Biochemist: What surface does the binder cover on this STAS/SEC14 domain-containing protein from Hymenobacter?

The target is MCSDELEYIREVPGLKVSYDQTNQWLYADWYGEHTPESSAVACQLMLEVAQERRCAKILNDNSNITHSTARITDVGWQWMRDIYASGVYYFVWVSPTSAMDEQMRENALRSSGRPFVVTFPDLASACSWLLRQVVSKEQVGE

The starting binder is KKTKKELALEDFPKINRGGLYFVMVPVKKGDKKEFKERLNELMGLELTDKEIKKAFEMFKKVDPDDSEDFKKFKKEFKKKFLN

Here is the predicted structure of the unmutated complex.
């Protein structure tokens, strides 16, 4: 990952959001321990940044989470719809385990599959795939 | 450097089950047009209508709740479309 090109935006405990200037996407670095409550605060931060920056791509990195009792819920699919409404077309989720697979299926159905979410077990694979996605000028506000 | 097909060959086996659900939504709805768009986008390839039809039938058969079925499915998909 190009850490030297990251512009710090905002942070709450357990989540740091940066802008990757080279790749022009939001990088969401989840870390440490999470509860349903801390995850809700972090998700709200991501949404606020997405609304402010209007990036078409988010790299959602869960690989630095050490423990989580958070679950995808009905709030999760509403959050995904709000993220999509903010202009996010590609949402890549780095998820080192399949622990949330069933909940992701339900969220995909409830959000009508938007934004387009693809999940990889490692950051390098996620970055490679996200980099190759083409974003139209209309999507980036030109 | 690497072709789009070579990149898909490297990426597709790595996508976990959760990452495929967003391609499966149009399959559950019977929406082949949306499925074509998402699968082509996922693969980074322009699959033919014939390949899309075959892939659609494969995605209909995979059990979304069975991780071992997904592993078998991914291996078969790679063999049919990426070799």
């Amino acid at each position: 990952m190009c850490s030297d090109e990251l512009e710090y935006i905002r942070e709450v405990p357990g989540l740091k959001v940066s802008y990757d200037q080279t790749n022009q996407w939001l990088y969401a670095d989840w870390y440490g321990e999470h509860t349903p409550e801390s995850s809700a605060v972090a998700c709200q931060l991501m949404l606020e940044v997405a609304q402010e920056r209007r990036c078409a791509k988010i790299l959602n990195d869960n690989s630095n989470i050490t423990h989580s009792t958070a679950r995808i819920t009905d709030v999760g699919w509403q959050w995904m719809r709000d993220i999509y409404a903010s202009g996010v077309y590609y949402f890549v989720w780095v998820s080192p385990t399949s622990a949330m697979d069933e909940q992701m299926r339900e969220n995909a159905l409830r959000s009508s599959g938007r934004p387009f979410v693809v999940t990889f077990p490692d950051l390098a694979s996620a970055c490679s795939w996200l980099l190759r996605q083409v974003v139209s000028k209309e999507q980036v506000g030109e | 450097k690497k072709t789009k097909k070579e990149l898909a060959l490297e990426d597709f086996p790595k996508i976990n089950r959760g990452g495929l659900y967003f391609v499966m939504v149009p399959v559950k709805k019977g929406d082949k047009k949306e499925f074509k768009e998402r699968l082509n986008e996922l693969m980074g390839l322009e699959l033919t209508d014939k390949e899309i039809k075959k892939a659609f039938e494969m995605f209909k058969k995979v059990d979304p709740d069975d991780s071992e079925d997904f592993k078998k499915f991914k291996k078969e998909f790679k063999k049919k479309f990426l070799n």

Structural biologist: It covers a target strand from Phe116 to Phe120, the neighbouring loops, and helices carrying Asp101, Arg105, Trp129 and Arg132. The structures and changes in binding are all predicted, and none is measured. Each trial makes substitutions in the template, meaning the best binder so far.

Biochemist: The first trial puts glutamate in place of Leu7, alanine in place of Gly19 and Val25, and phenylalanine in place of Pro26. What happens?

Structural biologist: It is a far poorer predicted binder, and cannot be placed reliably on the target. In the template, Leu7 lies against target Arg132, Gly19's backbone bonds to target Thr119, and Val25 meets target Ala108 and Leu109. Disturbing any of these could matter.

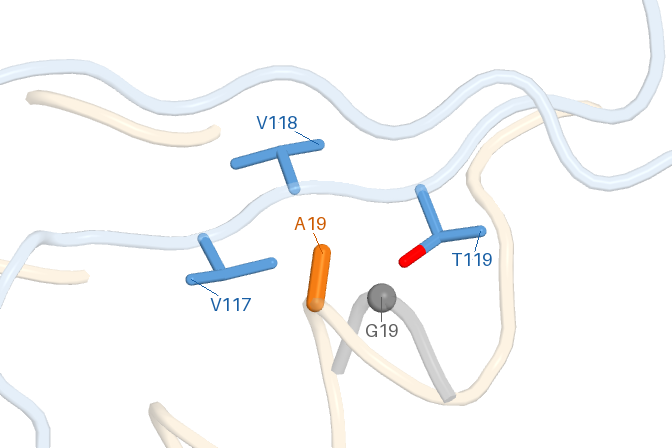
Alanine in place of Gly19, overlaid on the template's pose near target Val117, Val118 and Thr119, with the old side chain gray, the new orange and the target blue. Each close-up shows one of several predicted models, with close polar atoms joined by dashes; only those that persist from model to model count as bonds in the text.

Biochemist: What about tyrosine in place of Asn16 and glutamine in place of Phe22?

Structural biologist: That gives a better predicted binder, which becomes the template. Tyr16 keeps asparagine's hydrogen bond to the target's Ser95 backbone, adds one to Pro96, and spreads over Thr97, Ser98 and Pro121. Gln22 gives up target Met80 and Ala108. The tyrosine's broader reach plausibly helps, though the substitutions are not separated.

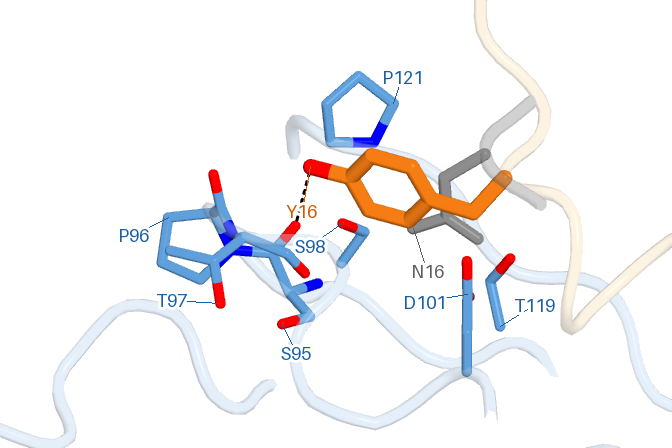
Tyrosine in place of Asn16, beside target Ser95 to Ser98, Thr119 and Pro121.

Biochemist: And lysine in place of Arg17, serine in place of Gly19, and glutamate in place of Val25 and Lys50?

Structural biologist: This is a better predicted binder, and all four carry forward. Ser19, in the second helix, nestles against target Val118 and hydrogen-bonds to Thr119, where glycine was only grazing the strand. That may outweigh losing Arg17's salt bridge to target Asp101. Glu25 makes only faint contact, and Glu50 has no steady partner.

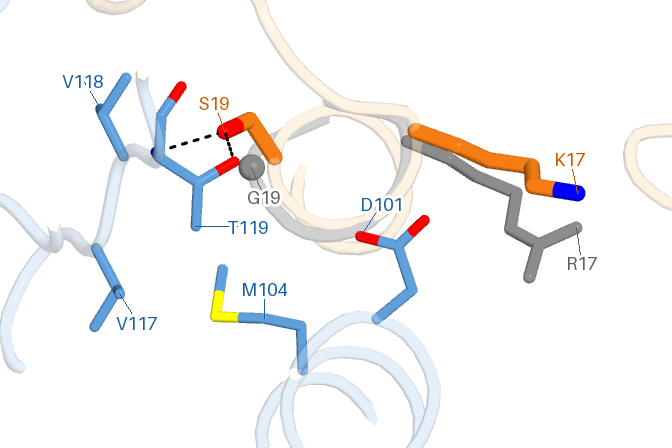
Serine in place of Gly19 and lysine in place of Arg17, near target Asp101, Val118 and Thr119.

Biochemist: Take methionine in place of Leu7, asparagine in place of Asp11, valine in place of Ile15 and glutamine in place of Ser19.

Structural biologist: The result is a far poorer predicted binder, with no dependable docked arrangement. Asparagine lacks the charge for Asp11's salt bridge to target Arg132, and glutamine may be too long for serine's niche, but neither explanation is isolated.

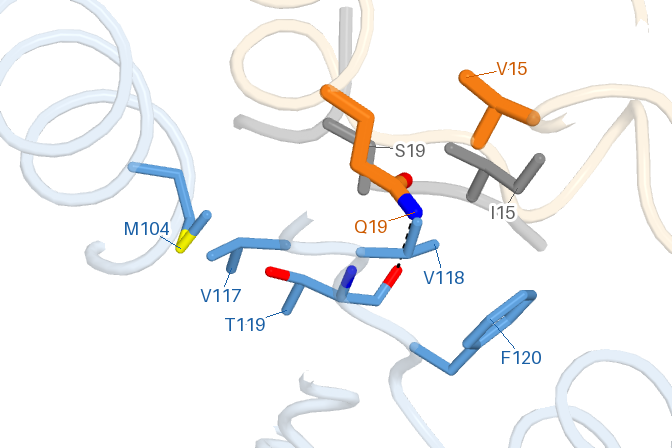
Glutamine in place of Ser19 and valine in place of Ile15, near target Val117 to Phe120.

Biochemist: What comes of glycine in place of Lys1 and glutamate in place of Pro13?

Structural biologist: A better predicted binder, and the new template. Neither position steadily touches the target before or after, although Tyr16 now also rests against target Ser95. Removing a proline may steady the first helix; the contacts alone explain little.

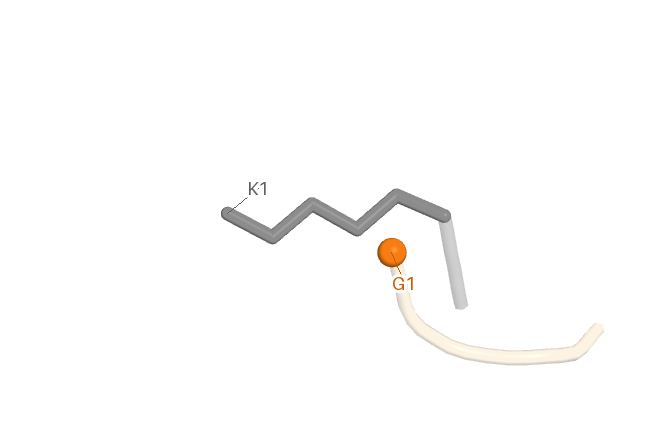
Glycine in place of Lys1, with no target residue close enough to draw.

Biochemist: How about tyrosine in place of Lys17 and valine in place of Glu25?

Structural biologist: It is a poorer predicted binder, so the template stays. Tyr17 leans on target Asp101, which lysine only brushes, and Val25 reaches target Ala108 as well as Leu109. The added contact does not account for the decline.

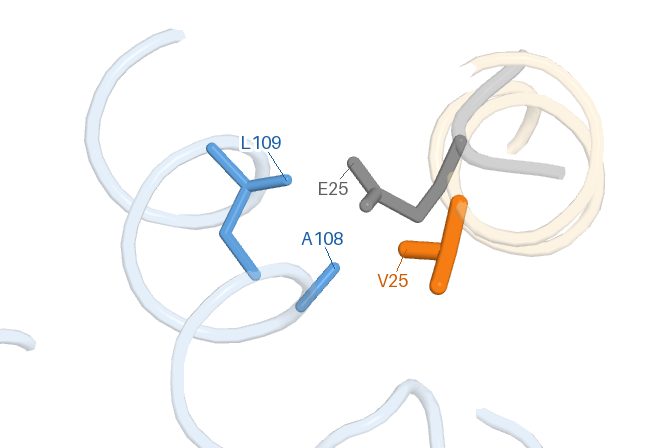
Valine in place of Glu25, beside target Ala108 and Leu109.

Biochemist: Suppose we have tryptophan in place of Asp11 and Glu25, valine in place of Tyr16, and tyrosine in place of Arg38.

Structural biologist: Then we have a far poorer predicted binder. The new aromatic residues touch more of the target, but Trp11 forfeits the salt bridge to its Arg132. Val16, short and nonpolar, loses the target loop from Ser95 to Ser98. Added bulk apparently cannot replace those polar links.

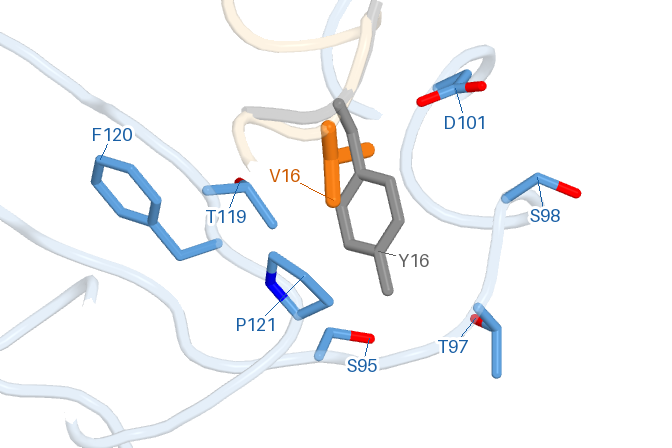
Valine in place of Tyr16, near target Ser95, Thr97, Ser98 and Thr119.

Biochemist: And valine in place of Leu7, arginine in place of Tyr16, threonine in place of Ser19 and glutamine in place of Leu42?

Structural biologist: This variant is a poorer predicted binder, although Arg16 and Thr19 preserve their predecessors' hydrogen bonds. Arg16 covers less of the loop, Gln42 brings a polar group against target Phe116 and Val118 and loses the backbone bond to Trp129, and binder Lys14 loses its salt bridge to target Asp122. Any of these might contribute.

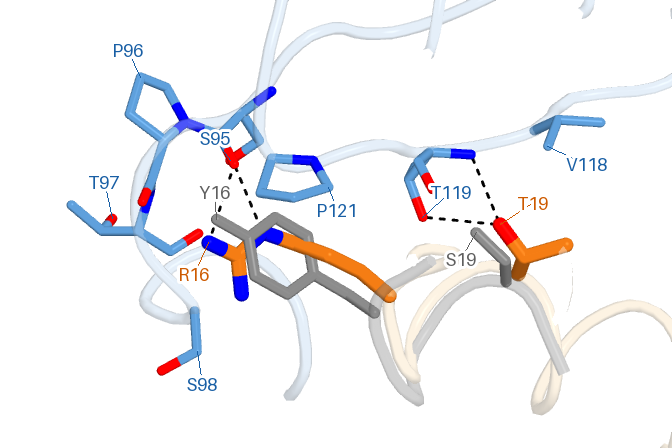
Arginine in place of Tyr16 and threonine in place of Ser19, near target Ser95 to Ser98, Val118 and Thr119.

Biochemist: What about isoleucine in place of Leu7 and alanine in place of Ser19?

Structural biologist: The pair makes a far poorer predicted binder. Ile7 still meets target Arg132 and Ala19 still meets Val118, but the hydrogen bonds to target Thr119 vanish, as does binder Tyr21's to target Arg105. The missing serine hydroxyl is the likelier cause, though isoleucine may share the responsibility.

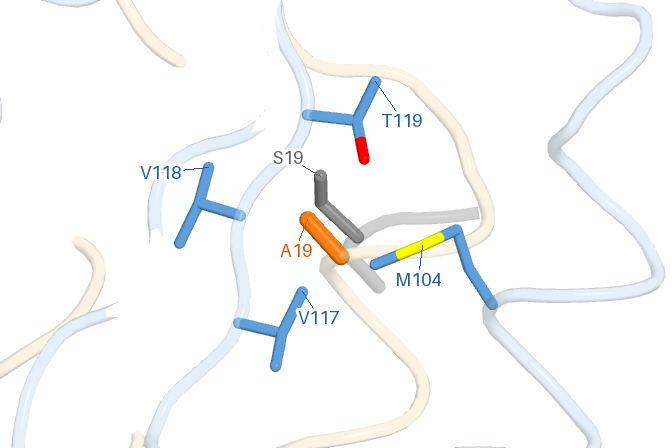
Alanine in place of Ser19, beside target Val117, Val118 and Thr119.

Biochemist: Now serine in place of Lys14 and Arg38, asparagine in place of Lys17, and tryptophan in place of Glu41?

Structural biologist: That is a far poorer predicted binder. Ser14 loses lysine's links to target Asp122 and Ser125, and Ser38 loses arginine's bond to the target's Ser112 backbone. Trp41 covers more hydrophobic surface but drops glutamate's hydrogen bond to target Tyr90. The serines are probably too short to reach the old partners.

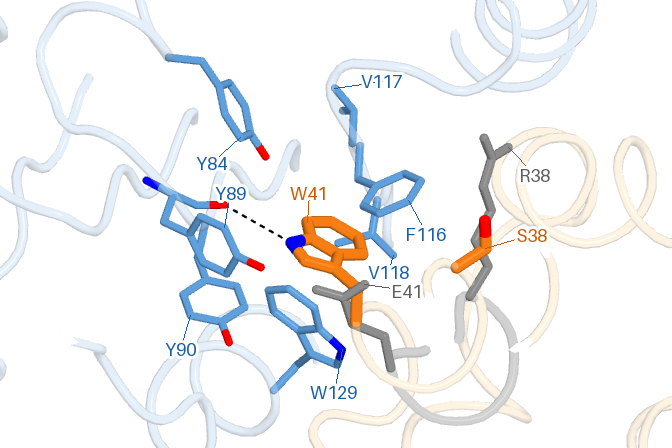
Tryptophan in place of Glu41 and serine in place of Arg38, near target Tyr89, Tyr90, Phe116 and Trp129.

Biochemist: How does glutamine in place of Asp11 fare with tryptophan in place of Tyr16?

Structural biologist: The design is a poorer predicted binder. Gln11 trades the salt bridge with target Arg132 for a hydrogen bond, and Trp16 covers much of the loop but misses the target's Pro96 backbone. Binder Lys14 also parts from target Asp122, so weaker charge pairing may contribute.

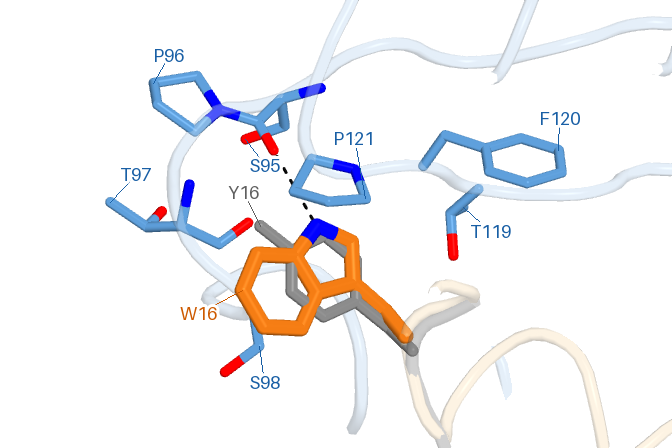
Tryptophan in place of Tyr16, beside target Ser95 to Ser98 and Pro121.

Biochemist: And glutamate in place of Asp11, glycine in place of Lys14, arginine in place of Lys17 and isoleucine in place of Ser19?

Structural biologist: Here we get a far poorer predicted binder, whose position on the target is uncertain. Glycine cannot pair with target Asp122 and may loosen the first helix, while isoleucine has no hydroxyl to offer target Thr119. Both are inferences from the template.

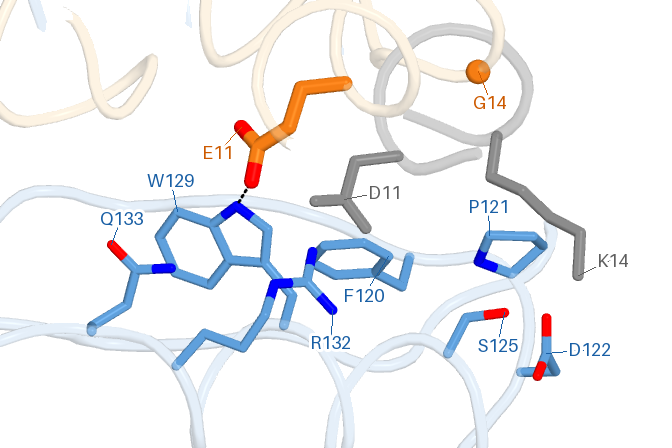
Glutamate in place of Asp11 and glycine in place of Lys14, near target Asp122, Ser125, Trp129 and Arg132.

Biochemist: What does leucine in place of Tyr16 do alongside aspartate in place of Glu25?

Structural biologist: It yields a poorer predicted binder. Asp25 keeps the contact with target Leu109. Leu16 holds the backbone bond to target Thr119 but lets go of Ser95 through Ser98, suggesting that a greasy side chain alone serves this polar loop less well.

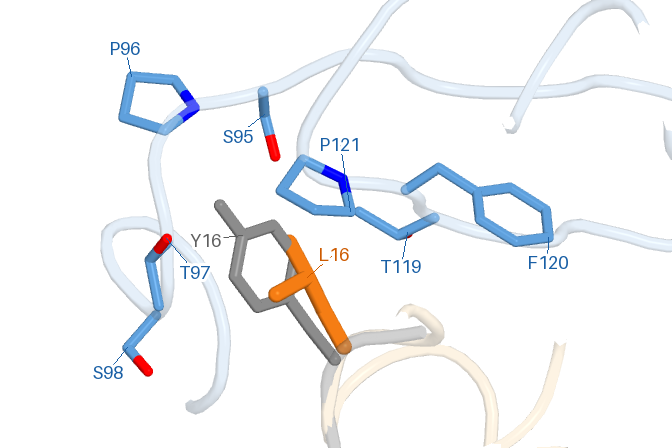
Leucine in place of Tyr16, near target Ser95 to Ser98 and Thr119 to Pro121.

Biochemist: Consider phenylalanine in place of Tyr16 and glutamate in place of Tyr21.

Structural biologist: A far poorer predicted binder results. Phe16 retains much of the ring's contact but, lacking a hydroxyl, makes no hydrogen bonds to the loop. Glu21 loses tyrosine's hydrogen bond to target Arg105 without forming a salt bridge, and binder Glu41 leaves target Tyr90. Leucine also lacks the hydroxyl and its trial suffers less, so position 21 may matter too.

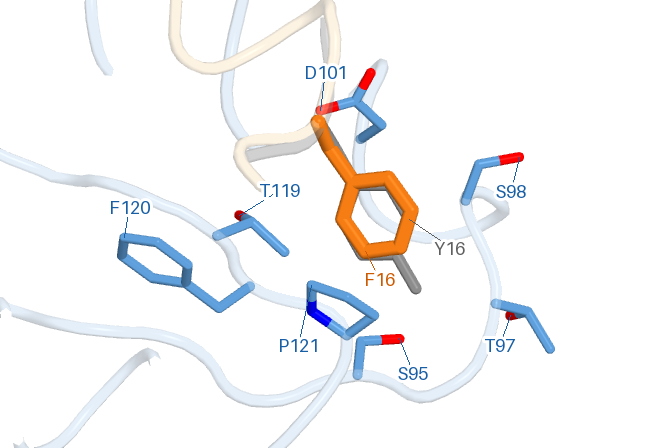
Phenylalanine in place of Tyr16, beside target Thr97, Ser98, Asp101 and Pro121.

Biochemist: What about leucine in place of Arg38 and phenylalanine in place of Asp65?

Structural biologist: Together they give a poorer predicted binder. Leu38, in the third helix, keeps target Phe116 but cannot bond to the Ser112 backbone. Phe65, in a loop, exchanges a salt bridge with target Arg105 for contact with Leu109, and binder Tyr21's bond to that arginine goes too. These sites seem to prefer polar partners.

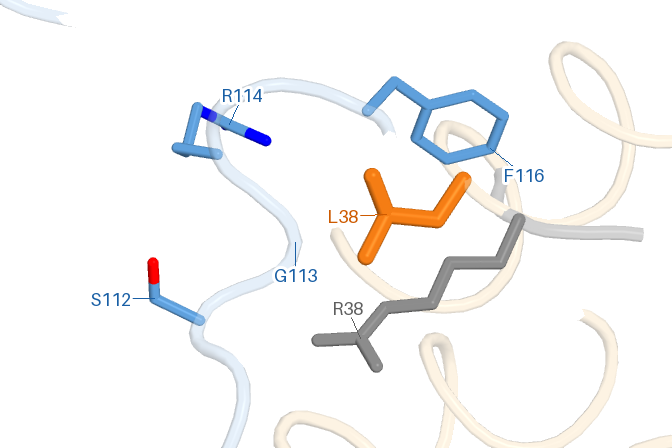
Leucine in place of Arg38, near target Ser112 to Arg114 and Phe116.

Biochemist: And asparagine in place of Lys14, histidine in place of Lys17, isoleucine in place of Gln22 and lysine in place of Glu41?

Structural biologist: The combination is a poorer predicted binder. Asn14 keeps target Ser125 but loses Asp122. Ile22 swaps glutamine's bond to the target's Val117 backbone for contact with Phe116, and Lys41 loses glutamate's bonds to target Tyr89 and Tyr90. The cost may be spread among them.

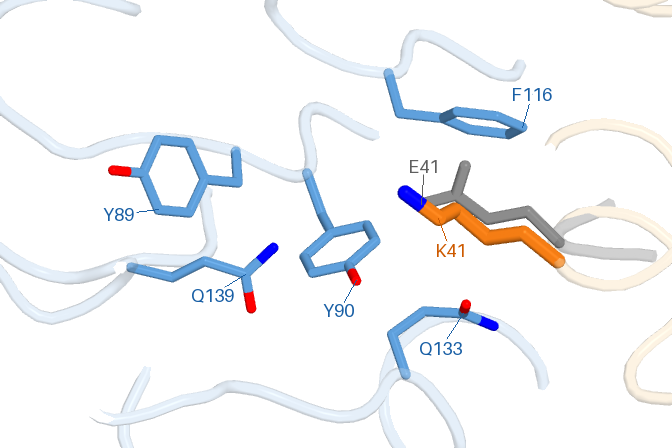
Lysine in place of Glu41, near target Tyr89, Tyr90 and Phe116.

Biochemist: What happens with tyrosine in place of Asp11, proline in place of Ser19, arginine in place of Gln22 and methionine in place of Glu25?

Structural biologist: It is a far poorer predicted binder. Tyr11 touches target Arg132 without a salt bridge, Pro19 cannot donate hydrogen bonds to target Thr119, and Arg22 bonds to the target's Gly113 backbone instead of Val117. Proline may also distort the second helix.

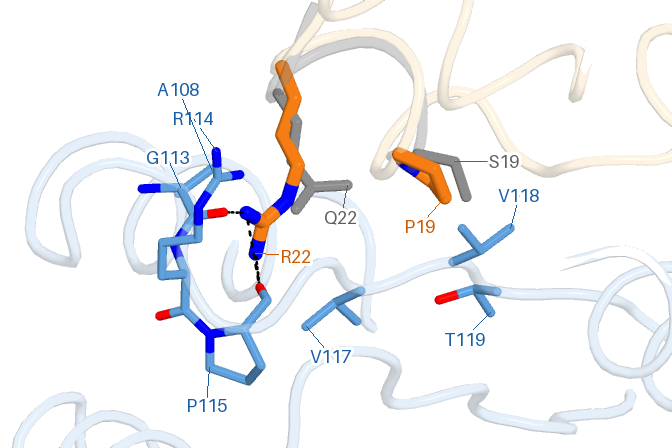
Arginine in place of Gln22 and proline in place of Ser19, near target Gly113, Val117, Val118 and Thr119.

Biochemist: Which design comes out best overall?

Structural biologist: The template from the fifth trial, a far better predicted binder than the start, with a confidently modelled interface. It carries forward Gly1, Glu13, Tyr16, Lys17, Ser19, Gln22, Glu25 and Glu50.

Its sequence is GKTKKELALEDFEKIYKGSLYQVMEPVKKGDKKEFKERLNELMGLELTDEEIKKAFEMFKKVDPDDSEDFKKFKKEFKKKFLN

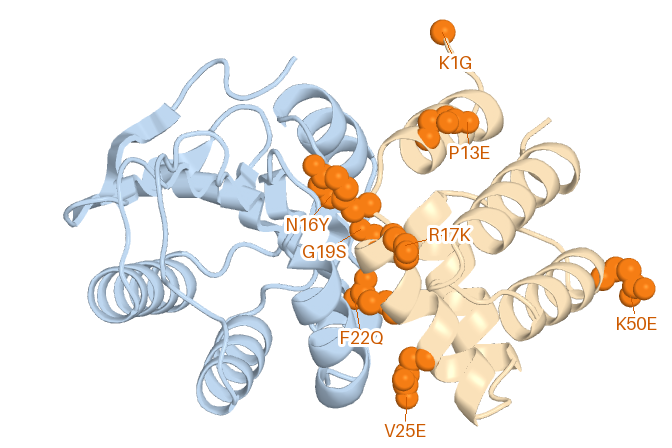
The final complex, with the target pale blue, the binder pale orange and side chains that differ from the start as orange spheres.

Biochemist: So what does this target want from a binder?

Structural biologist: The predictions favor tyrosine at binder position 16, with a ring and hydroxyl for the target's Ser95 to Ser98 loop, and a small hydrogen-bonding serine at 19 for its Thr119. Around these, they favor charge pairs: binder Asp11 with target Arg132, binder Lys14 with target Asp122, and binder Asp65 with target Arg105. The binder's Tyr21, Gln22, Arg38 and Glu41 supply hydrogen bonds, while its Leu7, Ile15 and Leu42 provide nonpolar contact.

They argue against nonpolar or bulky residues at 19, losing the tyrosine at 16, and trading polar links for hydrophobic bulk. Because substitutions always come in groups, each of these preferences remains an inference.